# Designing a minibinder for the tyrosine strand of a bacterial kinase

The most distinctive residue at this site is a tyrosine, exposed on a strand of the target and flanked by arginines, a glycine and a histidine. The target is 4-diphosphocytidyl-2-C-methyl-D-erythritol kinase, from Pseudomonadota, an enzyme of the pathway many bacteria use to make isoprenoid precursors. The structures and binding outcomes below were all computed, not measured, and whether any of these designs really binds is unknown.

Target sequence: MTTWPAPAKLNLFLHVTGRRADGYHTLQTVFQFLDYADELTFVVTDDGRISRAAPVAGVSEERDLTLRAAHLLKERCGVTRGVQIHLAKHLPIGGGLGGGSSDAATTLLALNELWGAHLSIPELAALGLKLGADVPVFVHGHTAWAEGIGEVLTPVEPEEAWYLVVVPPVQVSTAQVFAAPELTRYSPPLTIRDFHEGRGLRNDLEPVVRSRYPEVDRAMRLLAEFGAPRMSGSGGCVFLRVTDADRGRQILERIPKPFTGFVAQGLNRHPLLGKRGDSSPWGVAKR

Starting binder: MRRRRRRYDSEKDQEAAWEIFAEKMMKAPIDDLELQEKIIKAYFRYLKENFDNFDDYGIYFGYFNAPFDYFDEDEDVDDLLDDFAEAMEEFLKR

Here is the predicted structure of the unmutated complex.
Amino acid sequence: MTTWPAPAKLNLFLHVTGRRADGYHTLQTVFQFLDYADELTFVVTDDGRISRAAPVAGVSEERDLTLRAAHLLKERCGVTRGVQIHLAKHLPIGGGLGGGSSDAATTLLALNELWGAHLSIPELAALGLKLGADVPVFVHGHTAWAEGIGEVLTPVEPEEAWYLVVVPPVQVSTAQVFAAPELTRYSPPLTIRDFHEGRGLRNDLEPVVRSRYPEVDRAMRLLAEFGAPRMSGSGGCVFLRVTDADRGRQILERIPKPFTGFVAQGLNRHPLLGKRGDSSPWGVAKR
Amino acid sequence: MRRRRRRYDSEKDQEAAWEIFAEKMMKAPIDDLELQEKIIKAYFRYLKENFDNFDDYGIYFGYFNAPFDYFDEDEDVDDLLDDFAEAMEEFLKR
Repeated sequence: MTTWPAPAKLNLFLHVTGRRADGYHTLQTVFQFLDYADELTFVVTDDGRISRAAPVAGVSEERDLTLRAAHLLKERCGVTRGVQIHLAKHLPIGGGLGGGSSDAATTLLALNELWGAHLSIPELAALGLKLGADVPVFVHGHTAWAEGIGEVLTPVEPEEAWYLVVVPPVQVSTAQVFAAPELTRYSPPLTIRDFHEGRGLRNDLEPVVRSRYPEVDRAMRLLAEFGAPRMSGSGGCVFLRVTDADRGRQILERIPKPFTGFVAQGLNRHPLLGKRGDSSPWGVAKR
Repeated sequence: MRRRRRRYDSEKDQEAAWEIFAEKMMKAPIDDLELQEKIIKAYFRYLKENFDNFDDYGIYFGYFNAPFDYFDEDEDVDDLLDDFAEAMEEFLKR
């Protein structure tokens, strides 16, 4: 019965500050969670198998980061029990909202408790880094300024604003975006003060994505009539700060098919770690 | 096991490998995810086989969301790896 949330994130900005010799790009960004989440449940088994309860549309087993996360933890800690994972997928696949990484992080956190593996948060975050650069921020559970490849985290507390998120009908290839010759790769580093004052913030991936993916460009143009939209991560999702949830819904009603979207509030604390004890240590307050 | 006979500037070689990777990735059709994955696998396999400082077998890089390096004998990846090595030699002669 216990449901484990895996929230979305936004990149409130993203600057590419360099490229390492191994091909990873270095960046600066702020990850803020959203109160919109996938939901996972776990049934611990005695057969040592790791499996899904049902297929997940658009996510093959070999690409399922929840299965990979479970295997990684099982191997690291010598766990002999298994698990059946059920994922209620609400977040778009490949949308720049961190859906797969969030699911993976929640899986690590949940199984660390349910299997009694007892890794520390720093140990889980280090393990999560093997699954994706975004996984550590979800494991730590704090809105964060991020550097390096996304794993060097400093907690920050931006406003928990309301956002309209628009989902274009396309999956963006992150690999092609980072491979693009026109990508800005050496943006001058910002400071955390620059972020708080709103100075020089942009998503360096956005021009490449808008040029190569007309659906993302269209989403940006649609939202530009209502404010200053930004792209999250490598996209394709775009977001617009709105004054409140009702305003977000009014704008969303004007977004034409096949675009979809949702309204969500920024969260500076992950649902599993940010609650003040109003819920169980691992349970989510009913929202 | 890789064998090294000639000293290679590892930073310089890694940057050349990236340029070749980027060129091949940009030639791949935007919707051919299978080819894009094979190009990613060939790139990381080349790095692993050719650079002493790249020893983390099977790492997923978050930006690529690539599957683990759990495939074994993929003839298409072997051919891409050979083409990659040939392109490296040509690139470094410019």

The tyrosine is the target's Y24. Around it lie R19, R20, D22, G23 and H25, and beside them runs a helix carrying A175, Q176, F178 and A179. The starting binder, a 94-residue minibinder, reached this surface with three helices. Its W18 and M25 sat on helix 1, Y43 on helix 2, and Y60 and Y63 on helix 3, close to Y24.

## Helix 1 and the loop after it

The first candidate carried W18K. W18, in helix 1, lay against the target's R19, G23, H25 and A179. The W18K variant's predicted binding to the target fell far short of the running best, which stayed as it was. No reliable pose emerged for the lysine. A likely reason is that it gave up a broad aromatic surface and brought a positive charge near R19.

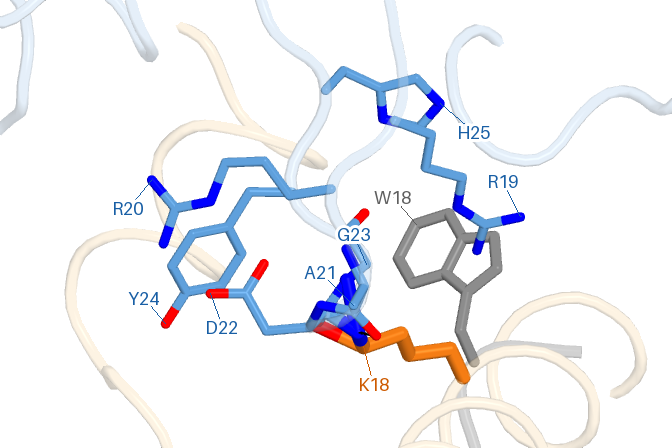
Close-up of W18K, with the old side chain in gray, the new one in orange and target residues including R19, G23 and H25 in blue. Here and below, any dashes link polar atoms that lie close in one sampled model; the description keeps to bonds found in a majority of the models.

The next candidate combined Q14L, W18F and A28V. Q14 touched the target's A21, W18 made the contacts just described, and the backbone of A28, in the loop after helix 1, hydrogen-bonded to Q176. Predicted call for the trio: reduces binding. It was set aside. L14 reached A21 and D22, and V28 kept its backbone bond, but F18 met only R19 and G23. The smaller ring may have cost contact, though three replacements came together.

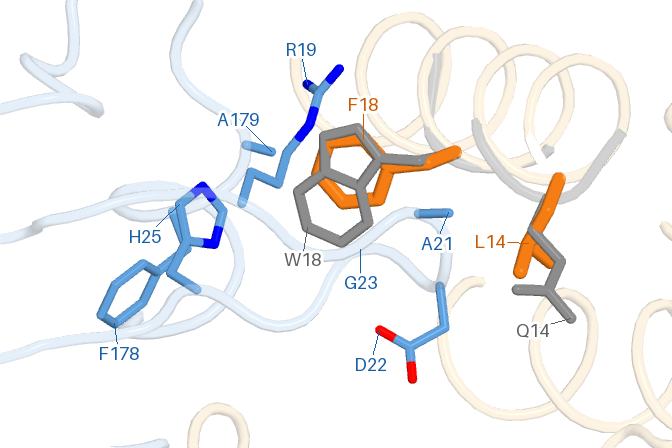
Close-up of W18F and Q14L, with target residues including R19, D22, G23 and H25.

M25N and I30P followed. M25, near the end of helix 1, packed against A175, Q176 and A179 and made a backbone hydrogen bond to Q176; I30, in the loop, rested on Y213. Introducing this pair was predicted to lower binding to the target by a large margin, so neither was kept. Neither new residue had a trustworthy pose. Asparagine is more polar than methionine, which may suit the alanines poorly, but the pair can't be separated.

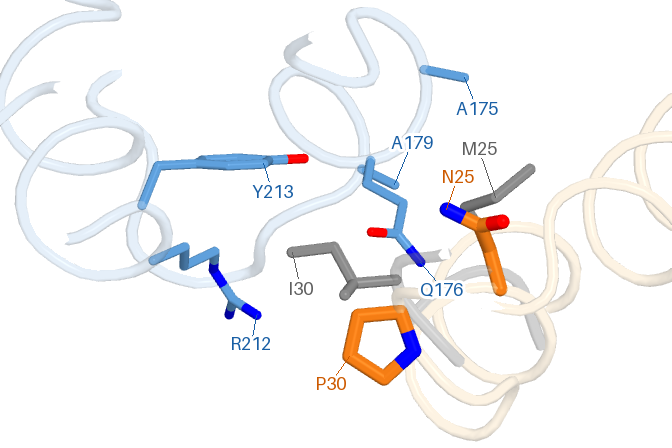
Close-up of M25N and I30P laid onto the earlier design's pose, with target residues A175, Q176, A179, R212 and Y213.

## Helices 2 and 3

F61L changed a helix 3 residue that only grazed the target's Y24. The F61L variant bound the target about equally, probably, by the model's estimate. The running best did not change. L61 grazed Y24 just as lightly, so one nonpolar side chain seems to have stood in for another at the margin.

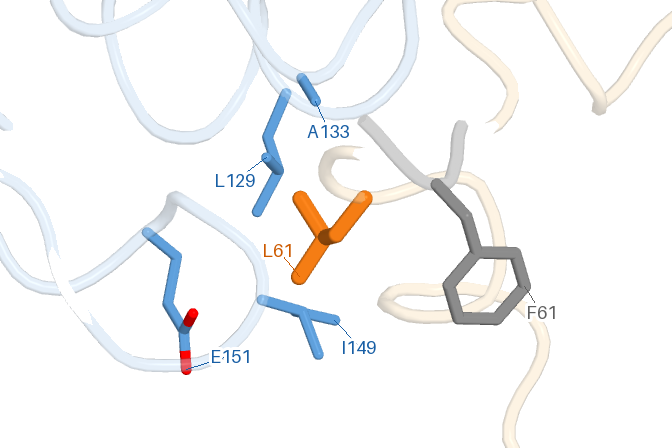
Close-up of F61L, the old binder laid onto the new pose, with target residues L129, A133, I149 and E151.

Y43R came next, in helix 2, where the tyrosine's side chain hydrogen-bonded to the backbone of the target's D22. The expected effect of Y43R was that binding got much weaker, and Y43 remained. The arginine had no dependable pose. An aromatic ring was exchanged for a flexible charged chain, but the contacts don't show which aspect of that mattered.

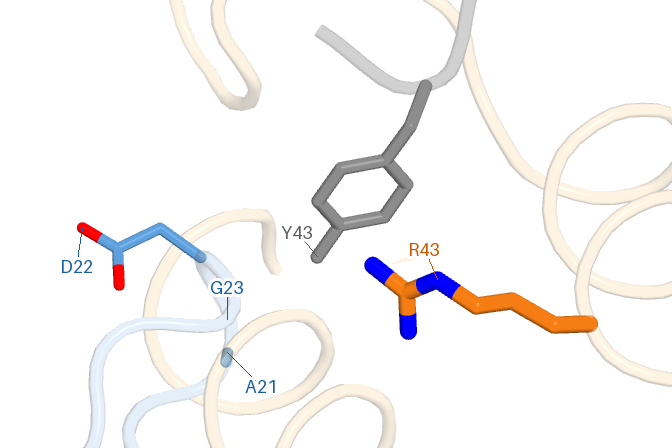
Close-up of Y43R laid onto the earlier design's pose, with target residues A21, D22 and G23.

Another candidate joined Q36F, F64E and F68L. Q36, in helix 2, hydrogen-bonded to S173 and packed on Q176; F64, in helix 3, lay on A175; F68, in the following loop, lay on the target's R68. The combined variant's predicted binding paralleled the running best, and none of the three was carried forward. The pose shifted: F36 packed on S173 and Q176, E64 came only loosely near G96, L68 met K130, and A28 lost its bond to Q176. Gains and losses may have offset each other, but the contacts can't apportion them.

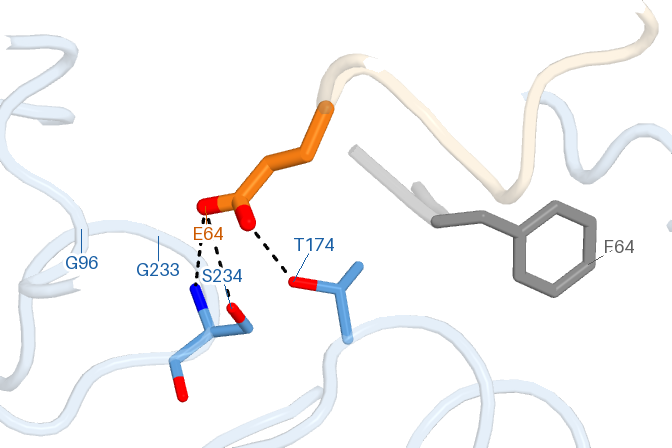
Close-up of F64E, the old binder laid onto the new pose, with target residues G96, T174, G233 and S234.

F44K replaced a helix 2 phenylalanine that brushed the target's D22. Looked at F44K on its own. Predicted call: does nothing to binding. The running best stood. K44 held no steady contact and the pose moved somewhat; presumably there was little contact to lose.

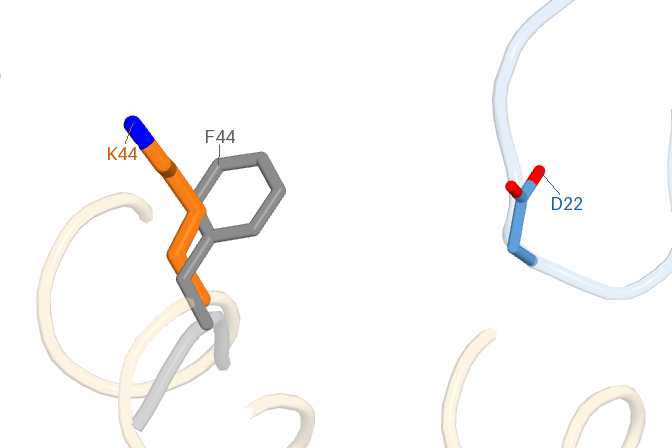
Close-up of F44K, with target residue D22.

## Back to helix 1, and the loop after helix 3

F21H and A28K were tried together. F21, in helix 1, had only slight contact with A179, while A28 supplied the backbone hydrogen bond to Q176. Introducing F21H and A28K was predicted to lower binding to the target sharply, and both were dropped. Neither residue settled into a credible pose. The added polarity and charge may have been unwelcome, but the contacts don't reveal which replacement did the harm.

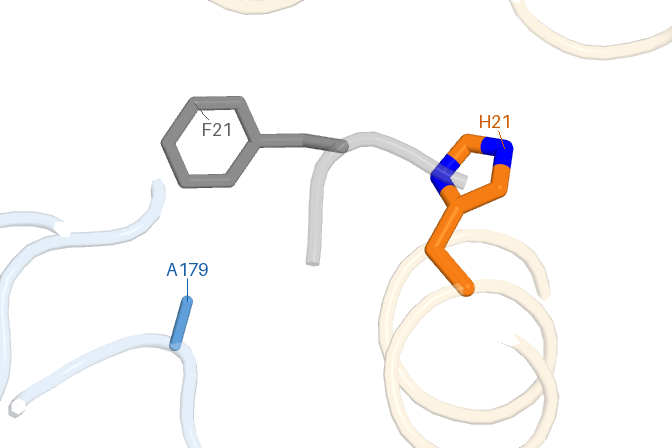
Close-up of F21H laid onto the earlier design's pose, with target residue A179.

F68L then appeared alone, removing the aromatic ring that lay on the target's R68. The F68L variant bound the target about as well as the running best, probably, according to the prediction, and was not adopted. L68 had no lasting contact, but the binder's neighboring P67 now packed on R68, which may have made up the difference.

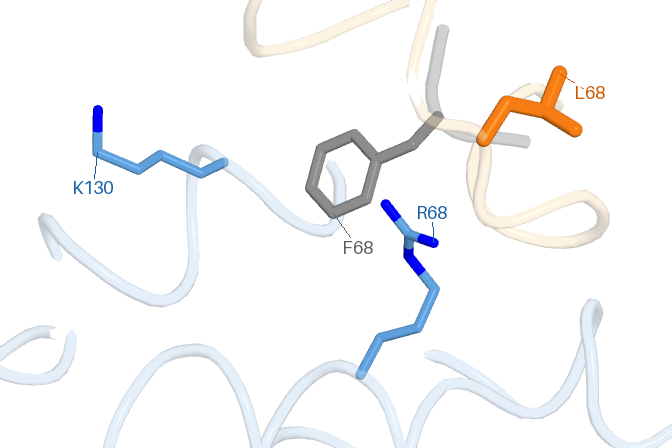
Close-up of F68L, with target residues R68 and K130.

M25I and F68Y formed the next candidate. M25 still covered A175, Q176 and A179 and bonded to Q176 through its backbone; F68 still lay on R68. The likely effect of this pair, as modelled, was that binding got stronger. Both became part of the running best. I25 kept the backbone bond and packed on A175 alone, while Y68 came no more than near K130. The pose also shifted, with Q14 reaching D22 and G58's backbone bonding to Y24. Fewer direct contacts don't explain a gain, and the pair shares the credit.

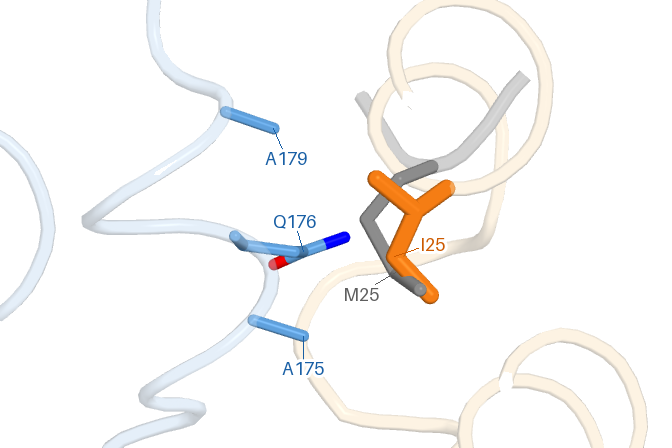
Close-up of M25I, with target residues A175, Q176 and A179.

## Helix 3 against the Y24 strand

K48R, Y60L and Y63Q came as a set. K48, in helix 2, had no steady target contact. Y60 packed on Y24 and bonded to it through its backbone. Y63 packed on L14, L27 and F178, with a backbone bond to T174. The trio's predicted binding to the target outperformed the running best, so all three were carried forward. R48 still touched nothing steadily. L60 packed on D22, G23 and Y24, while Q63 packed on Y24, H25 and F178 and its side chain hydrogen-bonded to the backbone of H25. Glutamine's capacity for hydrogen bonding probably suited this strand, though the set was never split.

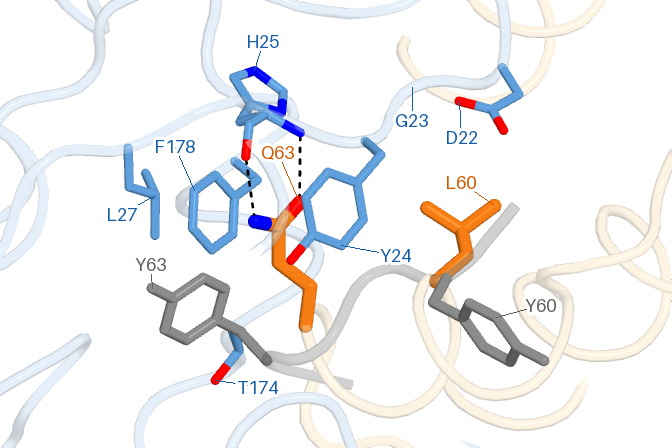
Close-up of Y63Q and Y60L, with target residues including D22, G23, Y24, H25 and F178.

A28I, F54S and D69V followed. A28 held its backbone bond to Q176, F54 in helix 3 lay on D22, and D69 in the loop was marginal, near the target's E62 and R68. Predicted call on the three: reduces binding. The running best was unchanged. I28 kept the bond, but S54 and V69 had no steady contact. Elsewhere, E15 lost a salt bridge with R19 and F64 left F178. Serine is too small to replace phenylalanine's surface, a plausible part of the loss.

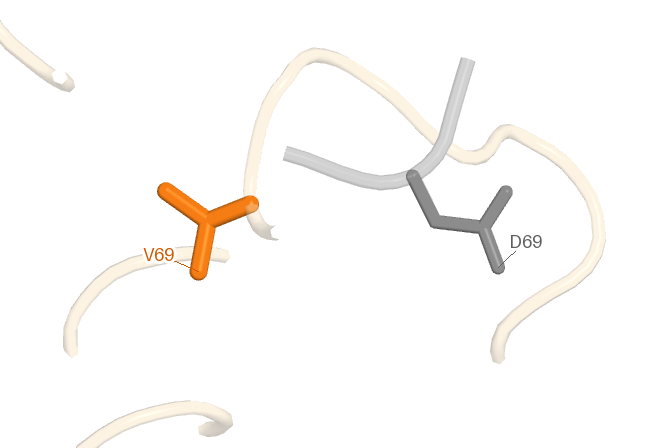
Close-up of D69V, the old binder laid onto the new pose, with no target residue close enough to be drawn.

D56S, I59R and Q63E were next, all in helix 3. D56 came only near R20, I59 packed on Y24, L129 and I149, and Q63 held its place against Y24, H25 and F178. Introducing the three was predicted to lower binding to the target, and none was kept. S56 lost touch, R59 met only Y24, and E63 swung to I93 and G94, bonding to G94's backbone. Placing charge at two largely buried contacts may have hurt, but the trio hides the share of each.

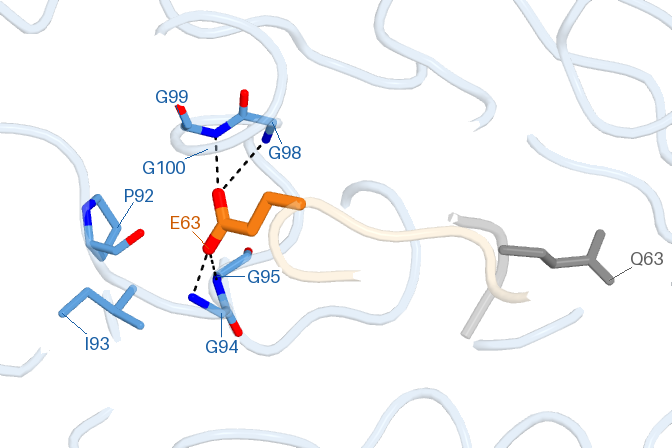
Close-up of Q63E, the old binder laid onto the new pose, with target residues including I93, G94 and G95.

W18Y, I25M and D56N made up another candidate. W18 now touched R19, G23, H25, F178 and A179; I25 kept its backbone bond to Q176; D56 hovered near R20. The variant bound the target worse, probably, as predicted, and the running best held. M25 regained packing on A175, Q176 and A179, yet Y18 met only R19 and G23, and N56 nothing steady. The smaller ring at 18 may have covered less of the target, though the replacements were not tested apart.

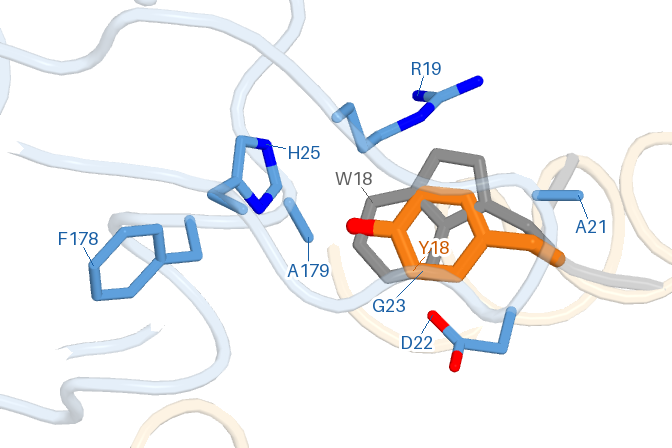
Close-up of W18Y, with target residues including R19, G23, H25, F178 and A179.

I59A stood alone, trimming the isoleucine that packed on Y24, L129 and I149. The likely effect of I59A, by prediction, was that binding got stronger, and A59 joined the running best. It still packed on Y24 and I149 but gave up L129, and Y43 lost its hydrogen bond to D22. The contacts don't account for the gain; a smaller side chain may simply have fitted more easily.

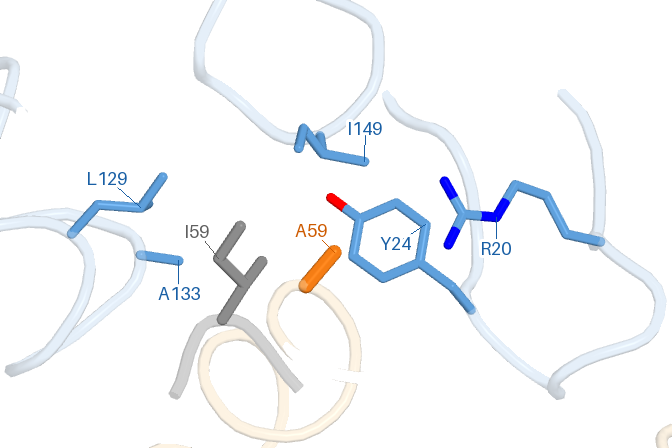
Close-up of I59A, with target residues including R20, Y24, L129 and I149.

E37Y and Q63S were paired. E37, in helix 2, formed a salt bridge with the target's R63, and Q63 kept its contacts with Y24, H25 and F178. This variant's predicted binding to the target underperformed the running best by a wide margin, and both were rejected. Y37 packed on R63, and E34 took over the salt bridge. S63 was left loosely near G132, A133, D134 and T174, as the pose shifted and A59 left Y24. Serine is probably too short to do glutamine's work, but E37Y may share the blame.

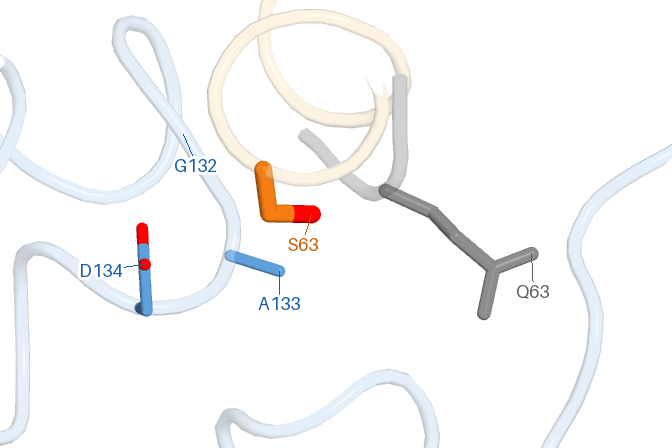
Close-up of Q63S, the old binder laid onto the new pose, with target residues G132, A133 and D134.

N65L changed a loop residue with no steady target contact. Looked at N65L by itself. Predicted call: reduces binding. N65 stayed. L65 made no steady contact either; Y43 regained its bond to D22, while Y57 lost its packing there. The contacts don't explain the drop.

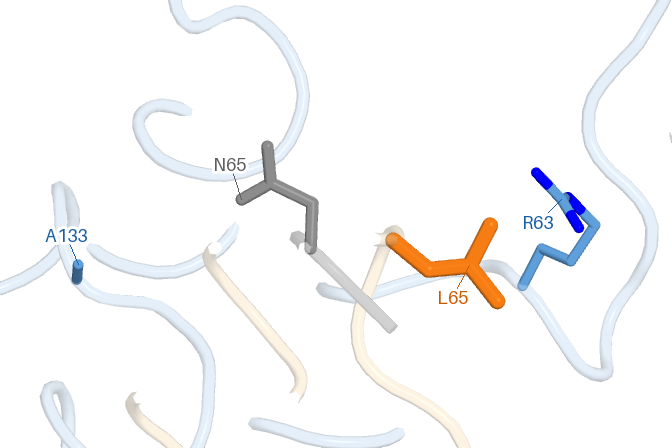
Close-up of N65L, with target residues R63 and A133.

## What this target wants from a binder

The overall best was the I59A candidate, which also carried M25I, F68Y, K48R, Y60L and Y63Q. Its predicted binding ranked far above the starting design's.

Final binder: MRRRRRRYDSEKDQEAAWEIFAEKIMKAPIDDLELQEKIIKAYFRYLRENFDNFDDYGALFGQFNAPYDYFDEDEDVDDLLDDFAEAMEEFLKR

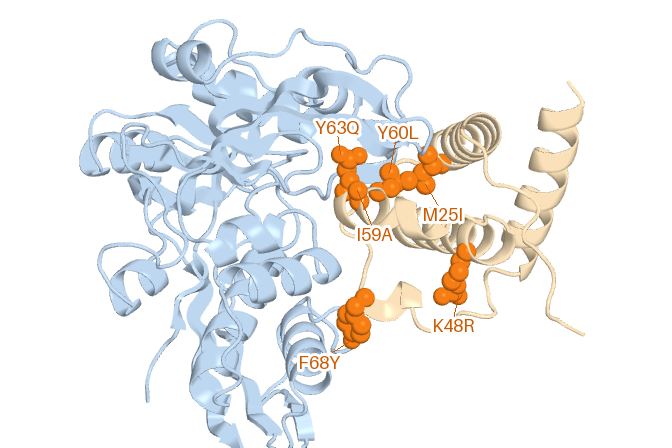
The whole final complex, with the target in pale blue, the binder in pale orange and the side chains that differ from the start as orange spheres.

The predictions favor a large aromatic at position 18, ideally tryptophan, lying across R19, G23, H25 and A179. Lysine there was strongly disfavored on its own, while phenylalanine and tyrosine appeared only in weaker mixed candidates. Position 25 seems to want a nonpolar side chain beside A175, with isoleucine tentatively ahead of methionine.

Facing Y24, position 59 favored small and nonpolar: alanine over isoleucine is among the clearest lessons, since it was tested alone. Leucine at 60 and glutamine at 63 arrived together, so their separate worth is unsettled, but glutamate and serine at 63 both appeared in losing candidates. A neutral side chain long enough to hydrogen-bond to H25's backbone looks the safer choice.

On helix 2, keep Y43, although its bond to D22 came and went without tracking the predicted ranking. Keep E37 opposite the target's R63, more cautiously. Alanine at 28 is also worth keeping: its larger replacements appeared only in losing mixtures, even when the backbone bond to Q176 survived.

Avoid new charge at the heart of the interface, especially positive charge near R19 and R20. The edges, such as positions 44, 61 and 68, tolerated change, but N65 is a reminder that a residue without steady contact can still matter to the prediction.